# Shaping a nanobody interface against Peptidase C26

The target is Peptidase C26 from Chloroflexota, possibly a single domain of it: MRPLIGIPCHAGVGAESDRPIFYNNIAYIRAVEAAGGVPILIPILDDLAGLQTLLPRLDGLLLSGGIDLHPRHYNEEPHPMLGKTNPQLDDLELELVRWVVRENLPTIGICRGMQMLNVALGGSLYQDLEAQYPQSLKHPNWELPRNQIVHRINVQEESRMATILGKYDLGVNSLHHQAVKEPGSGVIISGRAEDGVAELLEIPDHRFMLAAQCHPEEIWNDEPAWKNLFGAFIEECSQPVVKQLHAMDTVLEVSARTA

The starting binder is a nanobody (VHH) of 116 residues: EVQLVESGGGQVETGGSLRLSCQASGSTFSKSNIAWFRQRPGKEREFVATISSKERFITYGSSVKGRFTISRDNAKSTVYLQMNSLKPEDTAVYYCYAFDPRSESWGQGTQVTVSS

Modelled complex:
């Protein structure tokens, strides 16, 4: 049976009607399908209790790119360069992360998804790299094709990510202005851009929880290393659930009480 | 959202100079990266230059590097493209472009014609 992969929606408006919609980009769907998974979109629910019905049916979670996370979730005031935020999306994805950590469910984070995993585990973000990180390269390249390679990253040799990608150095696209600042509890930064910006993370105490700041869903056709990532993710999602909820339960319980 | 109006196009001799302006209106100009694109006759739209909101990052397409200079004046909500040493191959409609994660805005374009 092919594994069922949950992908949270984002909020938007229809192009012709201005009616509110939930959606996500096709590239995430194509990447999951090509790797052998069955993607399903998770709407932004008004009542998160509904997740109790949905989440036990999932075999894995993909947290996609998107708009900015609100800095309240890491105890900061909004910076003037903070982009748009969505409190309901933040609440949904925080609850999803709590669940996948508790249930030890395989998870990939992409762009915003990497940032969300870090924040959910107690970490923080640069709210705007251009303003807050003087040595940064140009990371928001929204004027270029989404699959364009714009800089390189180094992958930590002893990391799970290095084993999966099969490379220690590769070119990536970059479509973000926020980035991980302080890593959360149990978070390992397993890859960095030439300027030191965190580009890959992993949570070694979890069954499979890996993330990339770039957009592998846009470049996997041309870079086999990213096919390996989606393949490893779907392979892990095809195995029976293995619950290992020791140290991570304590971290999430403390974060939930203070949030 | 930002709305963009280009100006400064026209006809100029080979080797001449022209300065394009992109006037922005709307609430987010100072947060936006602004780019110039052009569409030459019978060709696809191509990247010319970009300038980041804080002016830390300025990038040029290979065909214009060294000849064109992009700049911005946030107080006037305006981006400029100084085009020097113009060639007939620079003949195109030039578009100003602003992007944020949820939307993109294009100007209407301004024609530049370089005569031999």
């Amino acid at each position: 049976m092919r594994p069922l992969i949950g992908i949270p929606c984002h909020a938007g408006v229809g192009a012709e009607s201005d009616r509110p919609i939930f959606y996500n980009n096709i590239a995430y769907i194509r990447a999951v399908e090509a790797a052998g998974g069955v993607p399903i979109l998770i709407p932004i629910l008004d009542d998160l209790a509904g997740l109790q019905t949905l989440l036990p049916r999932l075999d894995g979670l993909l947290l996609s790119g998107g708009i900015d996370l609100h800095p309240r979730h890491y105890n900061e005031e909004p910076h003037p360069m903070l982009g748009k935020t969505n409190p309901q999306l933040d609440d949904l994805e925080l609850e999803l992360v709590r669940w996948v950590v508790r249930e030890n469910l395989p998870t990939i984070g992409i762009c915003r998804g990497m940032q969300m995993l870090n924040v959910a585990l107690g970490g923080s973000l640069y709210q705007d790299l251009e303003a807050q990180y003087p040595q940064s390269l140009k990371h928001p390249n929204w004027e270029l094709p989404r699959n364009q390679i714009v800089h390189r990253i180094n992958v930590q040799e002893e990391s799970r990510m290095a084993t999966i990608l099969g490379k220690y150095d590769l070119g990536v696209n970059s479509l973000h202005h926020q980035a991980v600042k302080e890593p959360g509890s149990g978070v390992i930064i397993s890859g960095r851009a030439e300027d030191g910006v965190a580009e890959l993370l992993e949570i070694p105490d979890h069954r499979f929880m890996l993330a990339a700041q770039c957009h592998p869903e846009e470049i996997w056709n041309d870079e086999p290393a990213w096919k390996n990532l989606f393949g490893a993710f779907i392979e892990e999602c095809s195995q029976p659930v293995v619950k290992q909820l020791h140290a991570m339960d304590t971290v999430l319980e403390v974060s939930a009480r203070t949030a | 959202e930002v709305q963009l109006v280009e100006s400064g196009g026209g006809q100029v001799e080979t080797g001449g100079s022209l300065r394009l302006s992109c006037q922005a209106s709307g609430s987010t100009f100072s947060k936006s990266n602004i780019a110039w694109f052009r569409q030459r006759p019978g060709k696809e739209r191509e990247f010319v230059a970009t300038i980041s909101s804080k002016e830390r990052f300025i990038t040029y397409g290979s065909s214009v590097k060294g000849r064109f200079t992009i700049s911005r004046d946030n107080a006037k909500s305006t981006v400029y493209l100084q085009m020097n040493s113009l060639k007939p191959e620079d003949t195109a409609v030039y578009y100003c472009y602003a992007f944020d994660p949820r939307s993109e805005s294009w100007g209407q374009g301004t024609q530049v014609t370089v005569s031999s």

All structures and outcomes here are computed predictions, and none comes from an experiment. Residues are numbered sequentially along each chain, not by an antibody scheme.

The site consists mostly of loops. The nanobody's second binding loop, CDR2, surrounds target Glu130 on a helix and follows the neighbouring loop to Lys138. CDR3 meets target Trp142, Ile67 and Lys84, while CDR1 reaches target Pro80 and Met81. Each new design adds swaps to the working design, the best so far, and is compared with it.

## The CDR2 and CDR3 contacts

Design 1 combines F57E, F99Y and R102Q and is a far poorer predicted binder than the start. Originally, binder Phe57 lies against target Glu130, Leu137 and Lys138, Phe99 against target Trp142, and Arg102 against target Ile67 and Lys84. The variant has no reliable pose. A new carboxylate near Glu130 may be repelled, but any of the swaps could contribute.

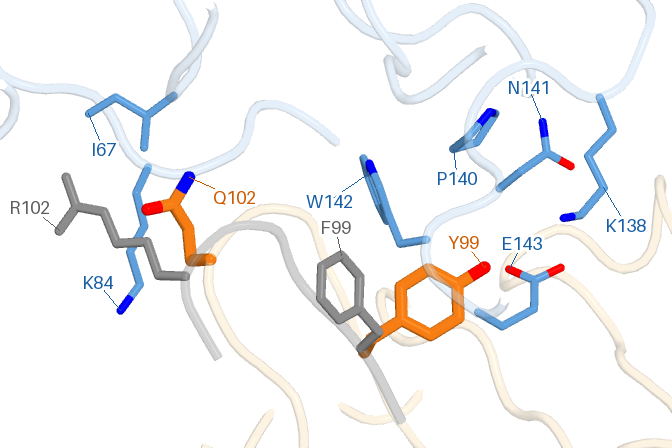
R102Q and F99Y are laid onto the earlier pose near target Ile67, Lys84 and Trp142, with old side chains gray, new ones orange and target residues blue. Only one of the repeated predictions is pictured each time, with dashes for its possible hydrogen bonds; the text counts only contacts that most of the models share.

Design 2, with P101Q and R102Y, is a better predicted binder. Binder Gln101 keeps proline's contact with target Trp142 and adds a hydrogen bond to the backbone of Gly66. Binder Tyr102 gives up arginine's contact with target Lys84 but bonds to the Gly66 and Ile67 backbone. Satisfying these exposed backbone groups plausibly explains the gain, and both swaps enter the working design.

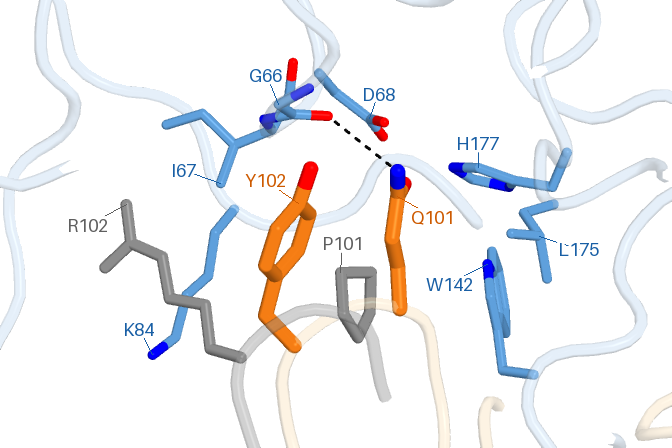
R102Y and P101Q are shown with target Gly66, Ile67, Lys84 and Trp142.

In design 3, S52P, R56K and Y102R give a much poorer predicted binder, which cannot be placed with confidence. Binder Ser52 had bonded to target Glu130, Arg56 to the backbone of target Glu130, Tyr133, Pro134 and Ser136, and Tyr102 to the target's Gly66 loop. Proline lacks a hydroxyl and lysine lacks arginine's broad array of donors, so several anchors may go at once.

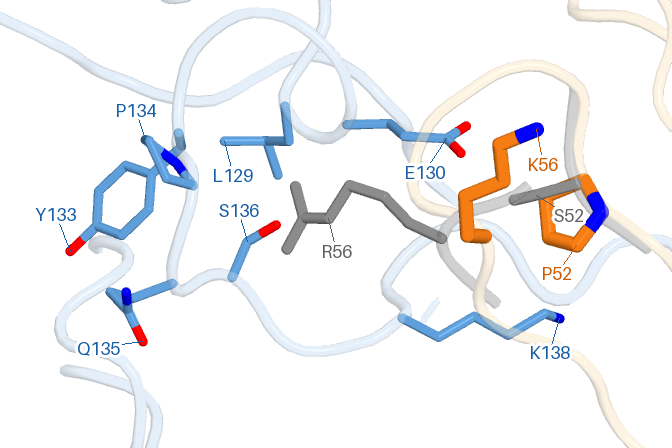
R56K and S52P are overlaid on the earlier pose beside target Glu130, Tyr133, Pro134 and Ser136.

Design 4 carries F57L, F99L and D100E and is also a far poorer predicted binder, with an uncertain pose. The binder loses the rings that lay along target Glu130 and Ser136 to Lys138, and along Trp142 and Glu143. Its Asp100 only grazed Trp142, so lost aromatic surface is a plausible cause.

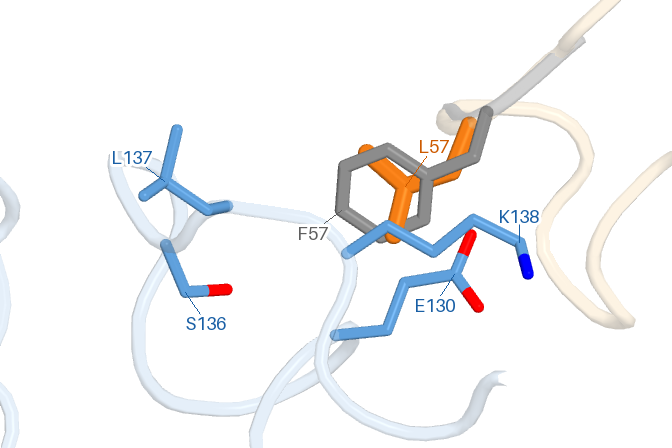
F57L is shown with target Glu130, Ser136, Leu137 and Lys138.

With K54R and Q101A, design 5 is a comparable predicted binder, and neither swap is kept. Binder Arg54 touches target Glu130 and Ala131 as lysine did, and its hydrogen bond uses the main chain, which both residues share. Binder Ala101 still meets target Trp142 but loses the Gly66 bond. A new bond from binder Tyr102 to the backbone of target Asp68 may compensate.

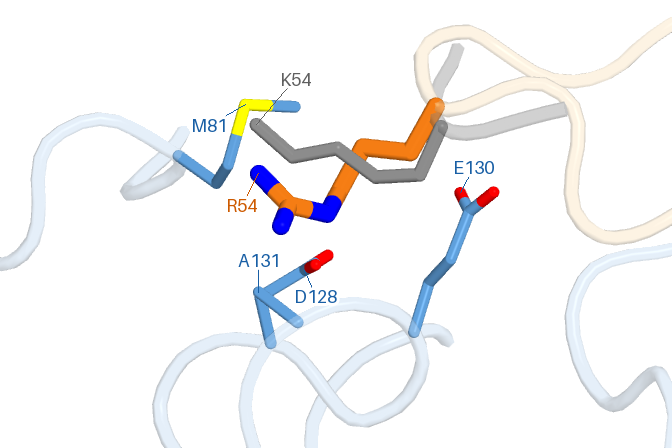
K54R appears near target Met81, Glu130 and Ala131.

Design 6 pairs R56Q with F99L and is a much poorer predicted binder. No dependable pose emerges. Glutamine is shorter than arginine and uncharged, so it probably cannot reproduce the bonds to the target backbone around Pro134, while leucine offers target Trp142 and Glu143 less surface.

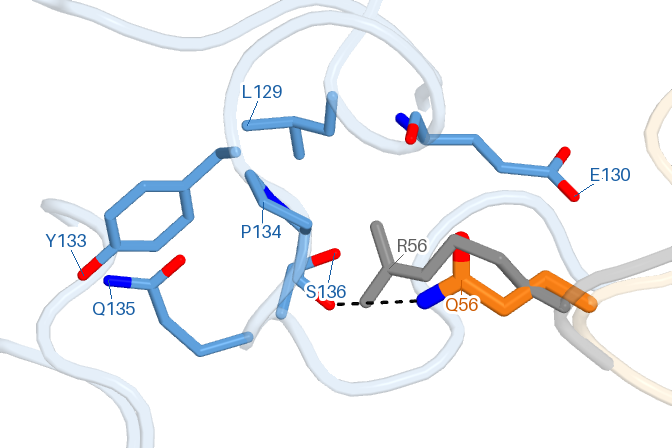
R56Q is drawn with target Glu130, Tyr133, Pro134 and Ser136.

## CDR1 and the patch around target Trp142

S30D and F99L make design 7 about an equal predicted binder, so the working design stays. Binder position 30 only brushes target Met81 with either side chain. Binder Leu99 keeps target Trp142 but loses Glu143, and other contacts shift: binder Asn33 gains bonds to target Pro140 and Glu143, while binder Tyr102 leaves target Gly66 and touches Lys84. Leucine is tolerated here, which suggests that F99L alone does not explain designs 4 and 6.

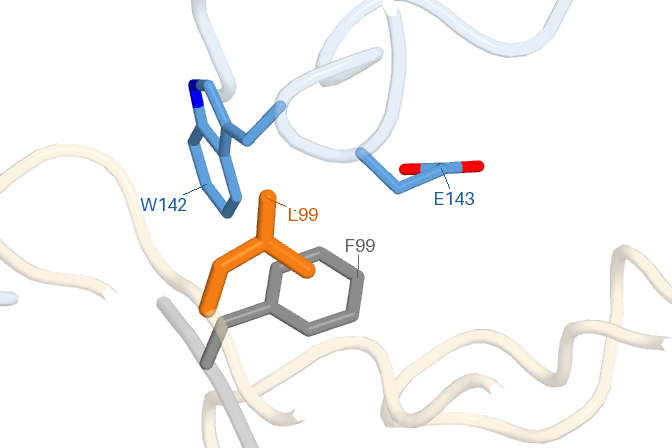
F99L is shown beside target Trp142 and Glu143.

Design 8 introduces K31Y and D100N and is a poorer predicted binder. Binder Tyr31 still rests on target Met81 but loses lysine's hydrogen bonds to the Pro80 and Leu82 backbone, whose carbonyls probably suit a flexible amine. Binder Asn100 also loses a marginal contact with target Trp142, so the cause may be shared.

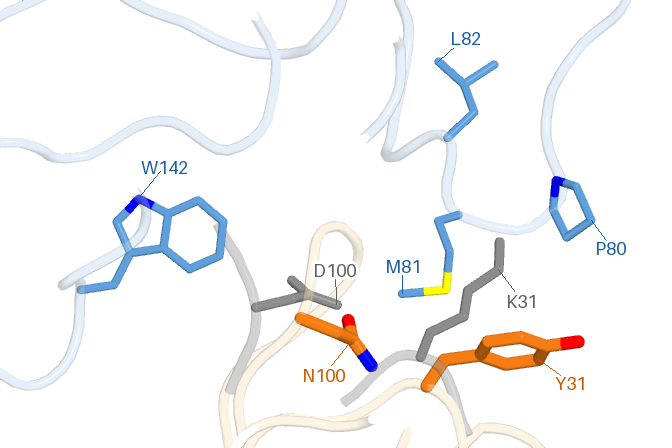
K31Y and D100N appear with target Pro80, Met81, Leu82 and Trp142.

In design 9, D100S and Y102R produce a far poorer predicted binder with no trustworthy pose. The swaps remove the tyrosine that bonded to target Gly66 and Ile67 and an aspartate that scarcely met the target. The starting binder accommodates Arg102, so context may matter, perhaps the added positive charge of the two swaps together.

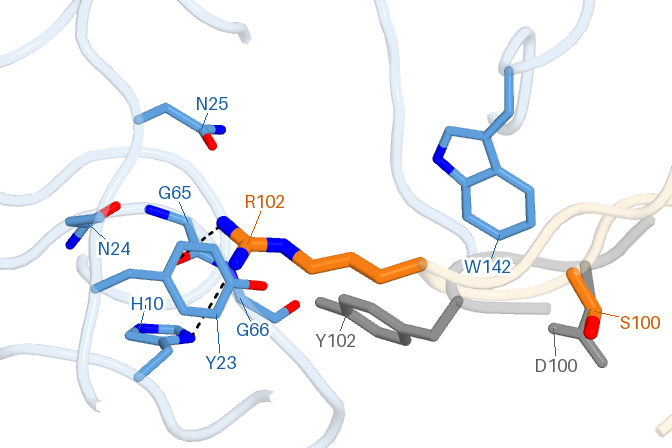
Y102R and D100S are drawn with target Tyr23, Gly65, Gly66 and Trp142.

## Around target Glu130 and the loops facing CDR3

Design 10, carrying S52K and F57M, is a much poorer predicted binder, and its placement is unresolved. A long lysine replaces the small hydroxyl bonded to target Glu130, and flexible methionine replaces the ring beside Leu137 and Lys138. Complementary charge may be of little use if the side chain does not fit.

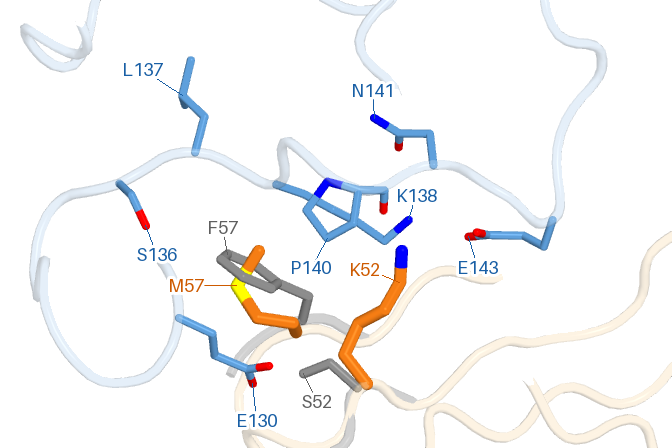
F57M and S52K are laid onto the earlier pose near target Glu130, Leu137 and Lys138.

Design 11 combines T50W, S52T and E55K and is again a far poorer predicted binder. Beforehand, binder Thr50 sits against target Glu143, while binder Ser52 bonds to target Glu130 and binder Glu55 skims it. Crowding by the bulky tryptophan is a reasonable guess, but there is no firm pose to confirm it.

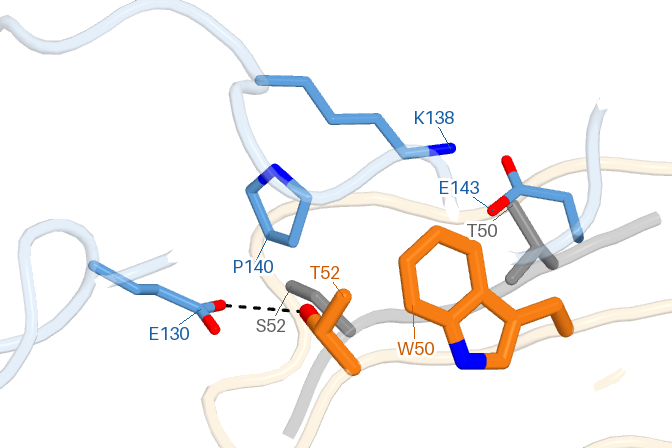
T50W and S52T are shown with target Glu130, Lys138, Pro140 and Glu143.

R56T and D100E make design 12 a poorer predicted binder. Binder Thr56 bonds directly to target Glu130 but lacks arginine's reach to Tyr133, Pro134 and Ser136. Binder Glu100 remains at the fringe of target Trp142, and binder Tyr102 loses its bond to target Ile67. Either set of lost bonds could matter.

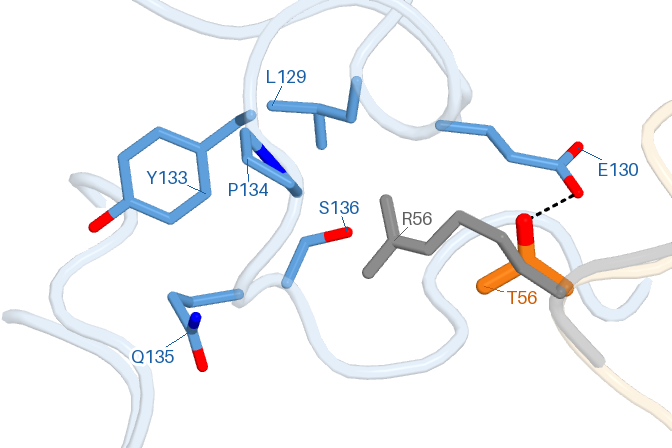
R56T appears beside target Glu130, Tyr133, Pro134 and Ser136.

Design 13 joins F57M with Y102R and is a far poorer predicted binder, without a convincing pose. It removes both the ring along target Leu137 and Lys138 and the tyrosine at target Gly66 and Ile67. Both swaps have accompanied large losses before, but neither is tested alone.

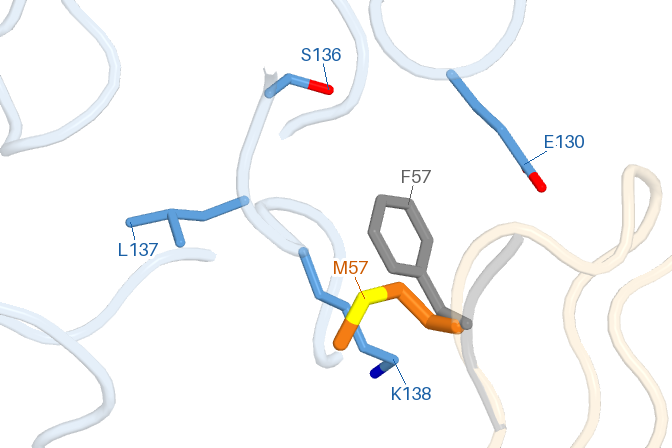
F57M is superimposed on the earlier pose with target Glu130, Ser136, Leu137 and Lys138.

Design 14 pairs R56T with Y102D and is a far better predicted binder. Binder Thr56 makes the same trade as in design 12. Binder Asp102 leaves target Gly66 and Ile67 to lie against Lys84 and bond to its backbone. Binder Gln101 switches its bond from target Gly66 to Asp68, Thr50 gains a bond to target Glu143, and framework Phe47 reaches target Leu144. Since R56T also occurs in a poorer design, an acid beside the positive Lys84 is the likelier source of the gain, though it is not isolated. Both swaps enter the working design.

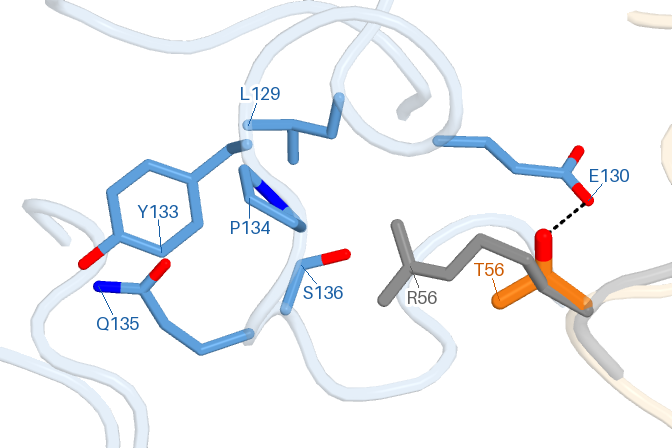
R56T is drawn with target Leu129, Glu130 and Tyr133 to Ser136.

With K54R, T56R and D102Y, design 15 is a poorer predicted binder. Binder Arg54 keeps lysine's contacts, and Arg56 recovers its bonds to the target backbone. However, binder Tyr102 merely rests on target Ile67, abandoning Lys84, and binder Gln101 returns from target Asp68 to Gly66. This supports the inference that aspartate matters at position 102.

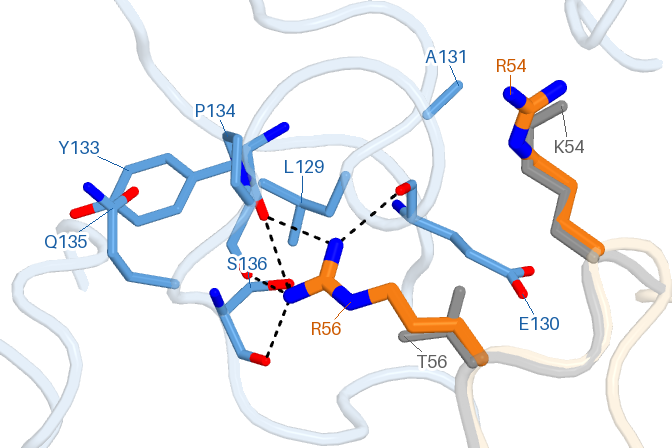
T56R and K54R are shown with target Glu130, Ala131, Pro134 and Ser136.

Design 16 introduces S52T and F57Y and is a similar predicted binder, leaving the working design unchanged. Binder Thr52 preserves serine's bond to target Glu130, as a hydroxyl can. Binder Tyr57 retains the ring contacts and adds hydrogen bonds to target Ser136 and Leu137. The contacts do not explain why these extra bonds bring no gain.

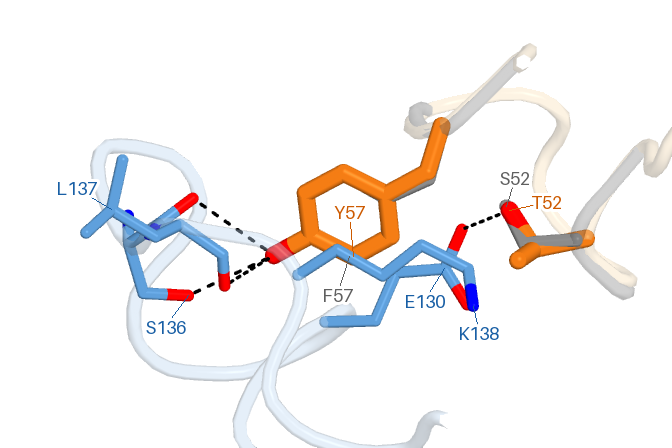
F57Y and S52T appear with target Glu130, Ser136, Leu137 and Lys138.

In design 17, K54R, T56R and F57Y give a better predicted binder. Binder Arg54 again matches lysine's contacts, while Arg56 trades threonine's bond to the Glu130 side chain for bonds along the target backbone. Binder Tyr57 bonds to target Ser136 and Leu137 and now touches Pro140. Unlike design 15, this one retains Asp102, so it may profit from holding both target Lys84 and the loop after Glu130. All three swaps are kept.

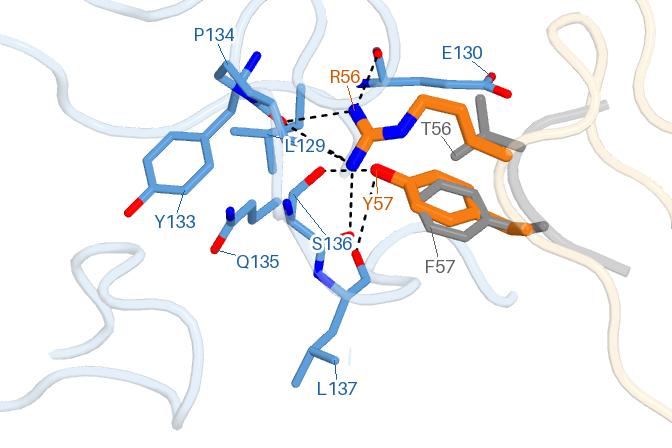
F57Y and T56R are drawn with target Glu130, Tyr133, Pro134, Ser136 and Leu137.

## The whole interface

Design 17 is the best overall and a far better predicted binder than the start, from which it differs by K54R, F57Y, P101Q and R102D.

Its sequence is: EVQLVESGGGQVETGGSLRLSCQASGSTFSKSNIAWFRQRPGKEREFVATISSRERYITYGSSVKGRFTISRDNAKSTVYLQMNSLKPEDTAVYYCYAFDQDSESWGQGTQVTVSS

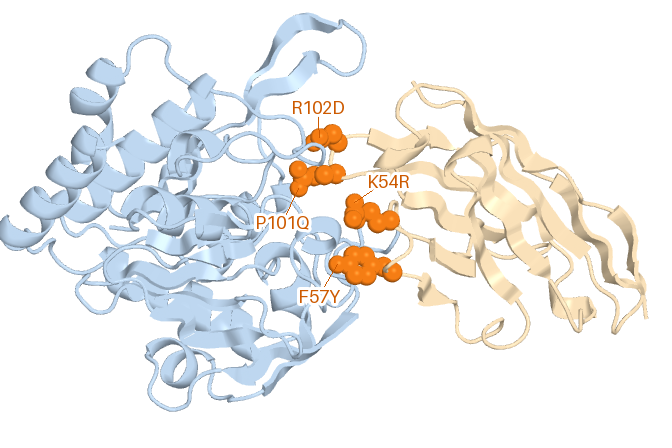
The final complex shows the target in pale blue and the binder in pale orange, with side chains that differ from the start as orange spheres.

The predictions favor a CDR2 that surrounds target Glu130 with hydrogen bonds, from small hydroxyl side chains at binder positions 52 and 53 and from the main chain of 54 to 56. Position 54 accepts lysine or arginine. At 56, arginine reaches the adjoining target backbone, although threonine can serve. At 57, only phenylalanine and tyrosine appear in well-defined complexes.

In CDR3, the predictions favor Asp102 against target Lys84, with Gln101 spanning target Asp68 and Trp142. Binder position 99 suits a hydrophobic side chain against Trp142, whether phenylalanine or leucine. Binder Lys31 holds the target backbone at Pro80, and binder Phe47 and Thr50 support target Glu143.

The predictions argue against a non-aromatic residue at binder position 57, proline or lysine at 52, lysine or glutamine at 56, tryptophan at 50, tyrosine at 31 and a return to arginine at 102. Each of these swaps comes with others, so the warnings apply most firmly to the combinations tried.